# A nanobody against bis(5'-nucleosyl)-tetraphosphatase [asymmetrical]

The starting design is a nanobody that sits across a helix and neighbouring loops of the target, bis(5'-nucleosyl)-tetraphosphatase [asymmetrical]. Every structure and binding effect described here is computed, not measured.

Target: MEKSCGLVVFNKNNILLLKYSNNKEQGEGGHWDFPKGHVEPNETEIETALRELEEETGINQVELVDNFRHSINYTFFRKSKPIPKEVVFFLASTVEKEVRLSHEHIDYAWLSFEEAIAKLTYENARNILKKTIPYIKNH

Starting design: QVQLQESGGGLVQPGGSLRLSCAASGFTSSIRFMRWYRQAPGEEREFVAFIYIGGNIINYADSVKGRFTISRDNGKNTLYLQMNSLKPEDTAVYFCVARRAGGGYSWGQGTQVTVSS

Predicted complex (target, then binder):
């Protein structure tokens, strides 16, 4: 089982998405997703999510939304072996608009909810974003 | 690099209190997370609490919620763990851990806490 953690991050009504490269070369053809990354030894889920956000974007001033924890579970293949994967997402607001991308990301965007739904590459990520509606509108 | 030194451990009766300190020195501006871990004899290390320097984000292990409080001195690089209502199962060596920006962990040498009548 591989495990990653990430954050759905919002500033006012805008959602942060990052563009990841699909291949080893830079350029177009990547996919759009939330900031996330692998759990390191001895990390809690929240610690992983916060660390990955800062490493990937430079954002380090956030407020976590209570009672938001949702996971995505799927299987991918590595060298023809099935590997189960879990990705756990938390939700946080930030006042920081400036993003400083790591080398593995080729773009970012602050998008309205509708724009983010359309931009996200994978349906399971869209499902996570839909779960944020009650929290963002009441925040 | 960052160096960490724990202090404040000791022997205490059940129900008692102790306050642990962790003084950080060296390139302390790079610290992003600070944690307390503990390890009882013959057991795996157990997470106790962390504080994320960016923002007011604090997290506790379930076994210590309501009894322990993690805090940090403003403008100083000292981490505290206030331990109240101590129980025999809290007996362990307590370690301070710091995670730096750009990766890397620094560990203290630990301070012994013993809770017994």
């Amino acid at each position: 089982m591989e495990k990653s953690c990430g954050l759905v991050v919002f500033n006012k009504n805008n959602i942060l998405l990052l563009k990841y490269s699909n291949n080893k070369e830079q350029g177009e053809g990547g996919h759009w997703d939330f900031p996330k990354g692998h759990v390191e030894p001895n990390e809690t889920e929240i610690e992983t999510a916060l660390r990955e956000l800062e490493e990937e974007t430079g954002i380090n001033q956030v407020e976590l939304v209570d009672n938001f924890r949702h996971s995505i579970n799927y299987t991918f293949f590595r060298k023809s072996k099935p590997i189960p994967k879990e990705v756990v997402f938390f939700l946080a607001s930030t006042v920081e608009k400036e993003v400083r991308l790591s080398h593995e990301h080729i773009d970012y965007a602050w998008l309205s909810f509708e724009e983010a739904i359309a931009k996200l590459t994978y349906e399971n990520a869209r499902n996570i974003l839909k779960k944020t509606i009650p929290y963002i509108k009441n925040h | 690099q960052v160096q960490l030194q724990e202090s404040g451990g000791g022997l205490v009766q059940p129900g008692g209190s102790l306050r642990l300190s962790c003084a950080a020195s060296g390139f302390t501006s790079s610290i992003r997370f600070m944690r307390w871990y503990r390890q009882a004899p013959g057991e795996e290390r157990e997470f106790v609490a962390f504080i994320y320097i960016g923002g007011n984000i604090i997290n506790y292990a379930d076994s210590v919620k309501g009894r322990f409080t993690i805090s940090r001195d403003n403008g100083k690089n000292t981490l505290y763990l206030q331990m109240n209502s101590l129980k025999p199962e809290d007996t362990a060596v307590y370690f301070c851990v710091a995670r730096r920006a750009g990766g890397g962990y620094s560990w203290g040498q630990g301070t012994q806490v013993t809770v017994s009548s």

Numbering is sequential along each chain and follows no antibody scheme. The binder's Phe33, Phe50 and Tyr52 cover the target helix around Ile46, Glu47 and Leu50, while its Ile57 reaches target Leu64. The binder's Arg32, Arg35 and Arg99 pair with target glutamates. Each candidate is made from, and compared with, the parent sequence, meaning the best design so far.

## The helix face and its borders

With arginine in place of the binder's Phe50, predicted affinity is much lower. The CDR2 ring lies against target Thr44, Ile46 and Glu47, whereas the candidate cannot be placed reliably. A charged group probably suits this partly nonpolar patch poorly, despite the nearby glutamate.

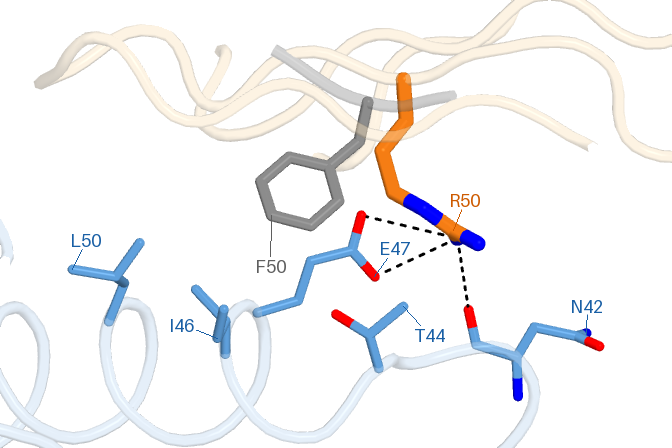
Arginine in place of binder Phe50, with the old side chain gray, the new one orange and target Asn42, Thr44, Ile46, Glu47 and Leu50 blue. Throughout, dashed lines are the polar contacts of just the one model drawn; the text counts only contacts that most of the models share.

Leucine in place of the binder's Phe33, with lysine in place of Gly55, is predicted to be very damaging. Phe33 in CDR1 covers target Glu47, Leu50 and Arg51, while Gly55 only grazes the target's Asn60–Val62 loop. No dependable pose emerges, and either a smaller cover for the helix or crowding at the loop could be responsible.

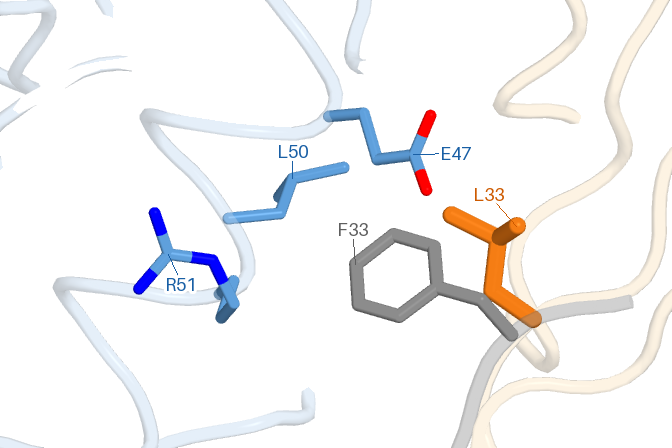
Leucine in place of binder Phe33, beside target Glu47, Leu50 and Arg51.

Aspartate in place of the binder's Arg35 and glutamate in place of Phe50 lower predicted affinity sharply. Arg35 in CDR1 forms a salt bridge with target Glu47 and a hydrogen bond to the target's Asn42 backbone. The new pose is uncertain, but two acids near Glu47 would plausibly be repelled.

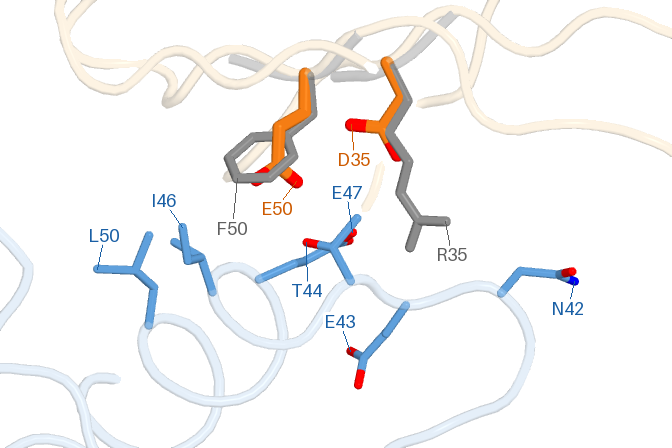
Aspartate and glutamate in place of binder Arg35 and Phe50, laid onto the parent's pose near target Asn42, Ile46 and Glu47.

Tyrosine in place of the binder's Phe50, with phenylalanine in place of Asn59, gives far lower predicted affinity. Asn59 in CDR2 only brushes target Thr44 and Ile46, so both edits add bulk beside the same patch. Crowding is possible, though there is no trustworthy pose to show it.

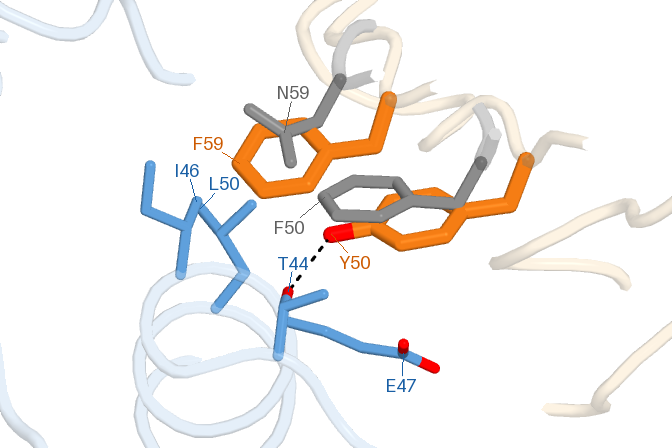
Tyrosine and phenylalanine in place of binder Phe50 and Asn59, near target Thr44, Ile46, Glu47 and Leu50.

Lysine in place of the binder's Tyr52 and tyrosine in place of Gly54 are together predicted to be severely damaging. Tyr52 rests on target Leu50 and Asn60 and hydrogen-bonds to target Glu54, while Gly54 skims the adjacent loop. With the candidate's position unresolved, the lost ring and the added one are both suspects.

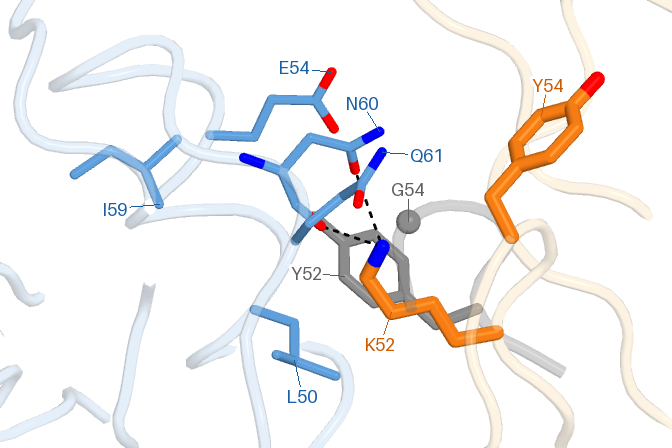
Lysine and tyrosine in place of binder Tyr52 and Gly54, near target Leu50, Glu54, Asn60 and Gln61.

For tyrosine in place of the binder's Phe33 and threonine in place of Asn59, predicted affinity is lower. A ring remains available to cover the helix, yet the pose is unreliable. The added hydroxyl may fit poorly, but its effect cannot be separated from the threonine's.

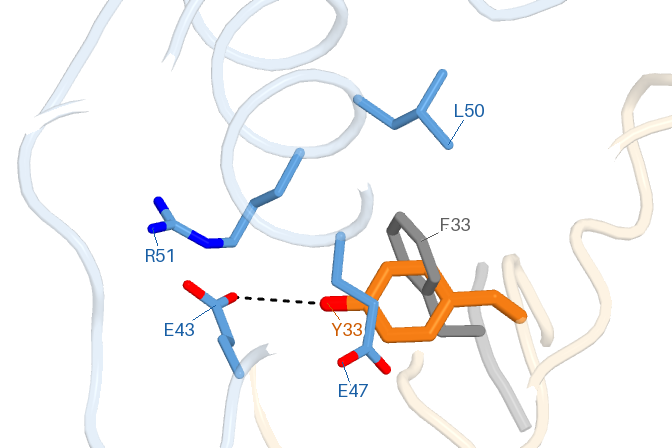
Tyrosine in place of binder Phe33, beside target Glu43, Glu47, Leu50 and Arg51.

Tyrosine in place of the binder's Phe50, now with serine in place of Gly54, is predicted to be damaging. One edit faces the helix and the other the target's Asn60 loop, and no firm pose shows what either does.

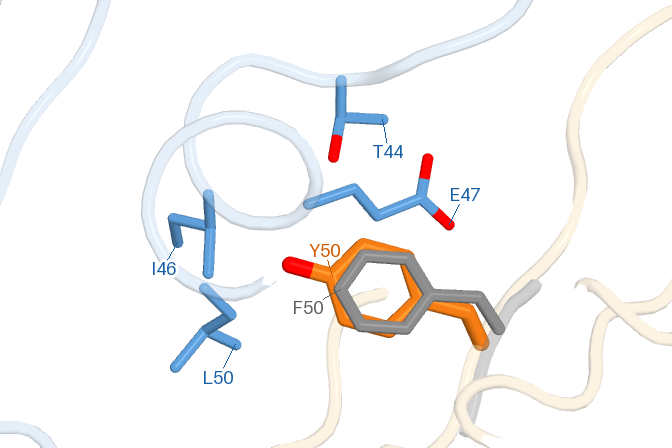
Tyrosine in place of binder Phe50, near target Thr44, Ile46, Glu47 and Leu50.

Tyrosine in place of the binder's Phe50, on its own, lowers predicted affinity. A single hydroxyl makes the pose uncertain, perhaps because it lacks room or a partner near target Ile46. This edit could account for the previous candidate's loss, and it suggests that Phe59 added to the larger loss earlier.

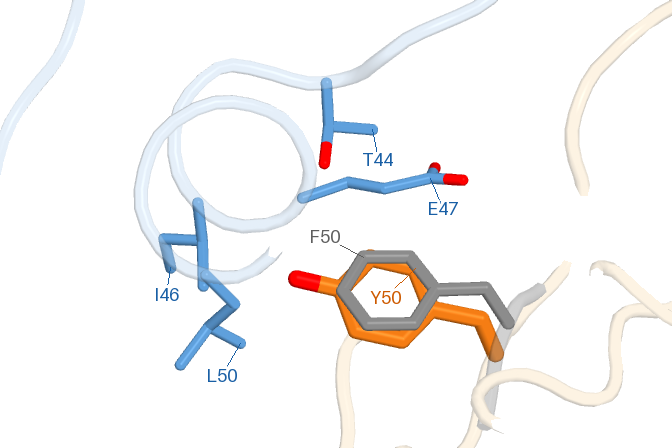
Tyrosine alone in place of binder Phe50, beside target Thr44, Ile46, Glu47 and Leu50.

## The CDR2 loop and the CDR3 edge

Serine in place of the binder's Gly55 makes predicted affinity much higher. Where glycine hardly meets the target, serine hydrogen-bonds to the backbone of target Asn60 and Val62. The binder's Gly54 also gains a backbone hydrogen bond to target Gln61, and its Phe50 reaches target Leu50. A small hydroxyl seems to settle CDR2 against the loop, and this candidate becomes the parent sequence.

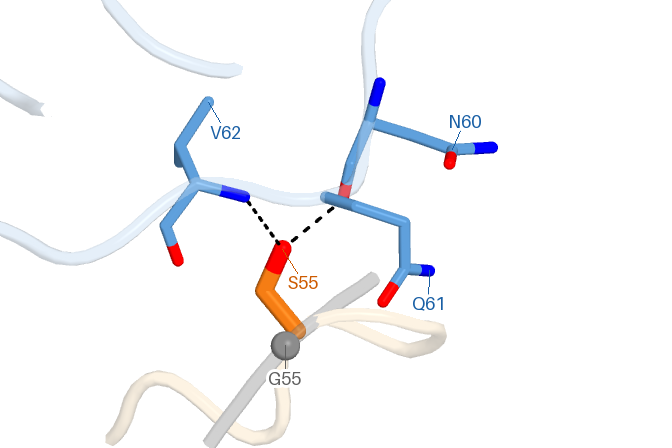
Serine in place of binder Gly55, beside target Asn60, Gln61 and Val62.

Serine in place of the binder's Gly54, with aspartate in place of Tyr105, is predicted to be advantageous. Ser54 keeps the bond to target Gln61, leans on target Asn60 and hydrogen-bonds to its backbone. Position 105 in CDR3 is marginal both before and after, while the binder's Arg99 lies closer against target Glu43 but loses its salt bridge to target Glu55. The contacts point toward the serine without isolating it, and both edits carry forward.

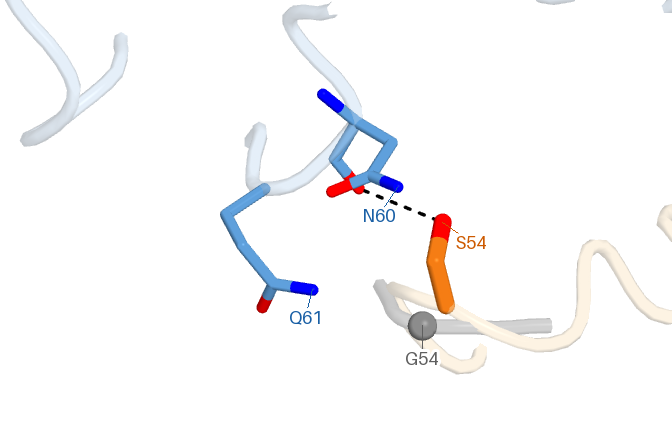
Serine in place of binder Gly54, beside target Asn60 and Gln61.

With isoleucine in place of the binder's Phe50, predicted affinity falls steeply. The ring spans target Ile46, Glu47 and Leu50, but isoleucine reaches only Glu47. Elsewhere, the binder's Ser54 loses its bond to target Asn60 and its Tyr37 loses packing with target Asn42. Hydrophobicity alone is apparently insufficient without the ring's shape.

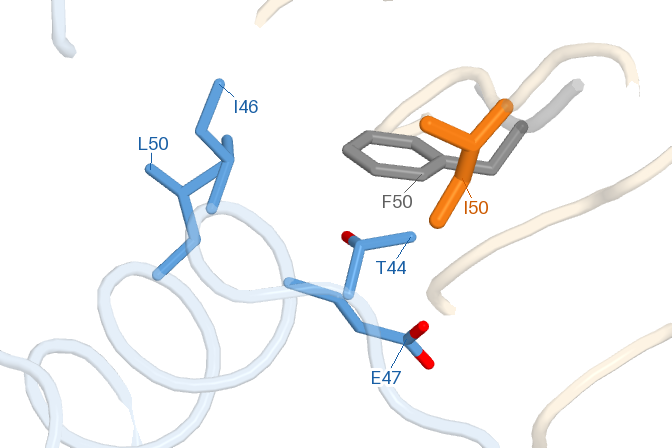
Isoleucine in place of binder Phe50, near target Thr44, Ile46, Glu47 and Leu50.

Alanine in place of the binder's Gly103 is predicted to be tolerated, with essentially no change. Neither residue makes lasting contact with the target from this CDR3 position, and the parent sequence stays.

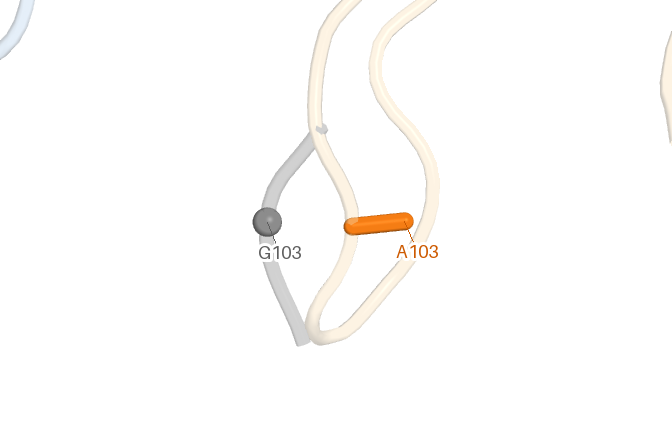
Alanine in place of binder Gly103, with no target residue close enough to draw.

## The acidic patch and the CDR2 rim

Lysine in place of the binder's Arg35 and leucine in place of Ile57 give higher predicted affinity. Lysine preserves the salt bridge to target Glu47 and the bond to the target's Asn42 backbone. Leucine, like isoleucine, nestles against target Leu50, Val62 and Leu64. The binder's Ser55 trades its hydrogen bonds for packing with target Gln61. These contacts do not explain the gain or assign it to one edit, and both enter the parent sequence.

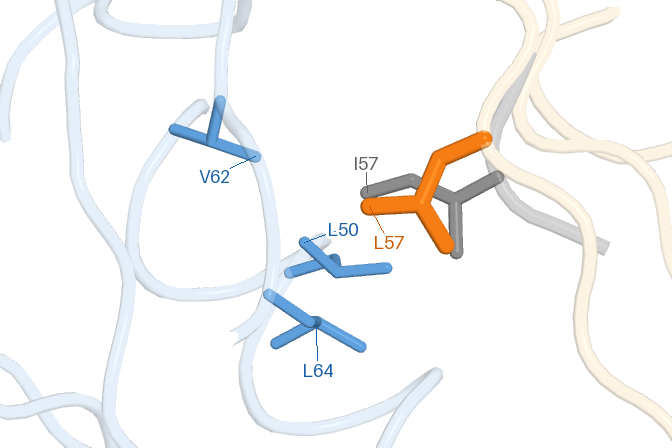
Leucine in place of binder Ile57, beside target Leu50, Val62 and Leu64.

Glutamate in place of the binder's Leu57 is predicted to be damaging. It still touches target Leu64 and hydrogen-bonds to its backbone, but gives up target Leu50 and Val62. The new bond probably cannot repay the lost hydrophobic contact.

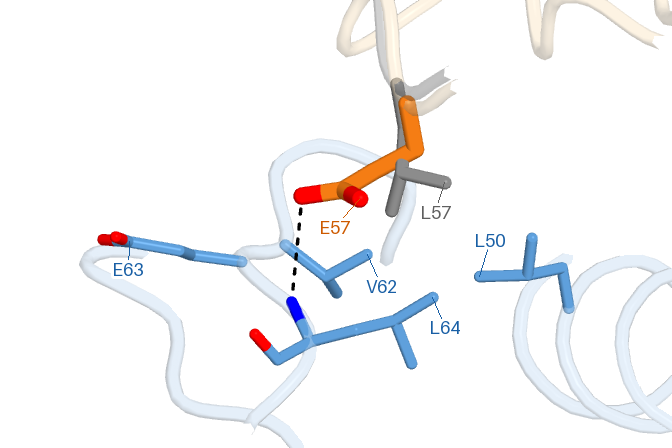
Glutamate in place of binder Leu57, near target Leu50, Val62, Glu63 and Leu64.

Glycine in place of the binder's Arg99 leaves predicted affinity far lower. This CDR3 arginine forms salt bridges with target Glu40 and Glu43 and hydrogen-bonds to the target's Pro41 backbone, while glycine holds nothing steadily. Those interactions appear to outweigh any repulsion from nearby target Arg51.

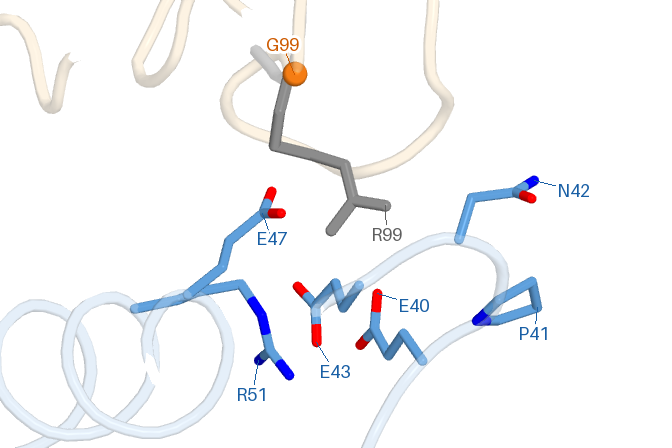
Glycine in place of binder Arg99, near target Glu40, Pro41, Glu43 and Arg51.

Tyrosine in place of the binder's Lys35, with isoleucine in place of Asp105, is predicted to be highly damaging. Tyrosine hydrogen-bonds to target Glu47 but loses the salt bridge and the bond to target Asn42, both of which the binder's Arg99 picks up. Position 105 remains peripheral, so losing the lysine is the likelier cause, though unproven.

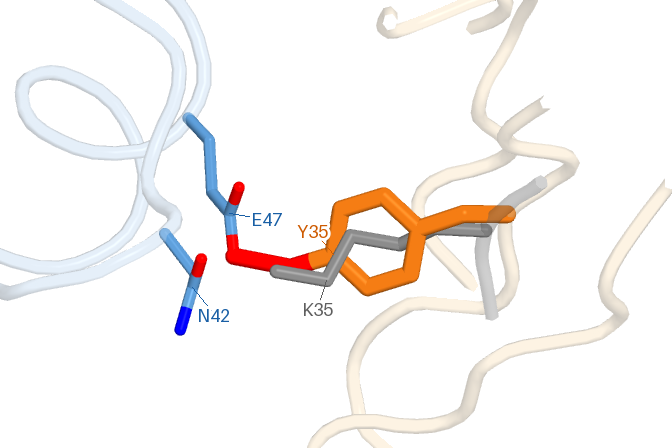
Tyrosine in place of binder Lys35, beside target Asn42 and Glu47.

Arginine in place of the binder's Lys35 and glycine in place of Ser54, both reversions, lower predicted affinity. Arginine keeps the salt bridge to target Glu47 but here lacks the bond to target Asn42. Glycine retains the bond to target Gln61 and loses contact with target Asn60. Either loss could matter, and the parent sequence stands.

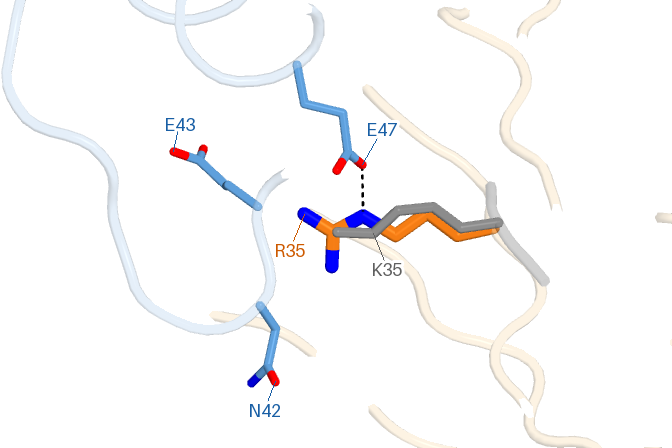
Arginine in place of binder Lys35, near target Asn42, Glu43 and Glu47.

## What this target wants

The best design overall carries Lys35, Ser54, Ser55, Leu57 and Asp105. Its interface is modelled with confidence, and its predicted affinity is much higher than that of the starting design.

Final design: QVQLQESGGGLVQPGGSLRLSCAASGFTSSIRFMKWYRQAPGEEREFVAFIYISSNLINYADSVKGRFTISRDNGKNTLYLQMNSLKPEDTAVYFCVARRAGGGDSWGQGTQVTVSS

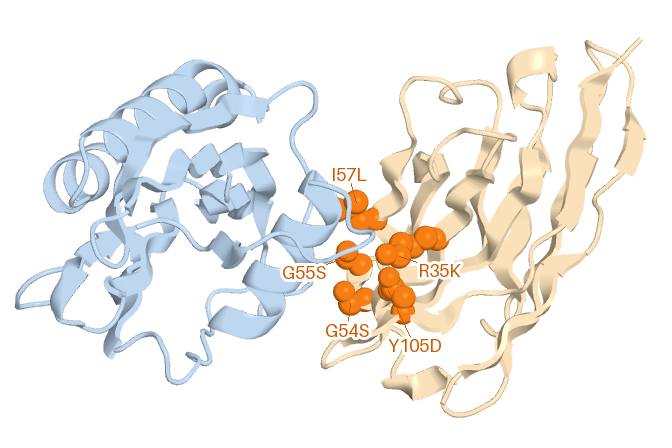
The final complex, with the target pale blue, the binder pale orange and side chains that differ from the start as orange spheres.

On the target helix, the predictions favor phenylalanine at binder position 50, where tyrosine, isoleucine and arginine all cost predicted affinity. They also support keeping the binder's Phe33 and Tyr52, although these change only alongside other edits.

At the target's Asn60–Leu64 stretch, they favor small polar residues beside a hydrophobic one. Serine at binder position 55 gives the clearest gain, with Ser54 and Leu57 supported as parts of paired edits.

Against the target's glutamates, they favor positive charge, with binder Arg99 facing Glu40 and Glu43 and binder Lys35 facing Glu47. The binder's Arg32 pairs with target Glu54 but is untested, and binder positions 103 and 105 contribute little contact. The predictions argue against removing the charges at binder positions 35 and 99, putting acids on the nonpolar patch, or adding bulk at binder positions 54, 55 and 59, though the evidence on bulk comes only from paired edits.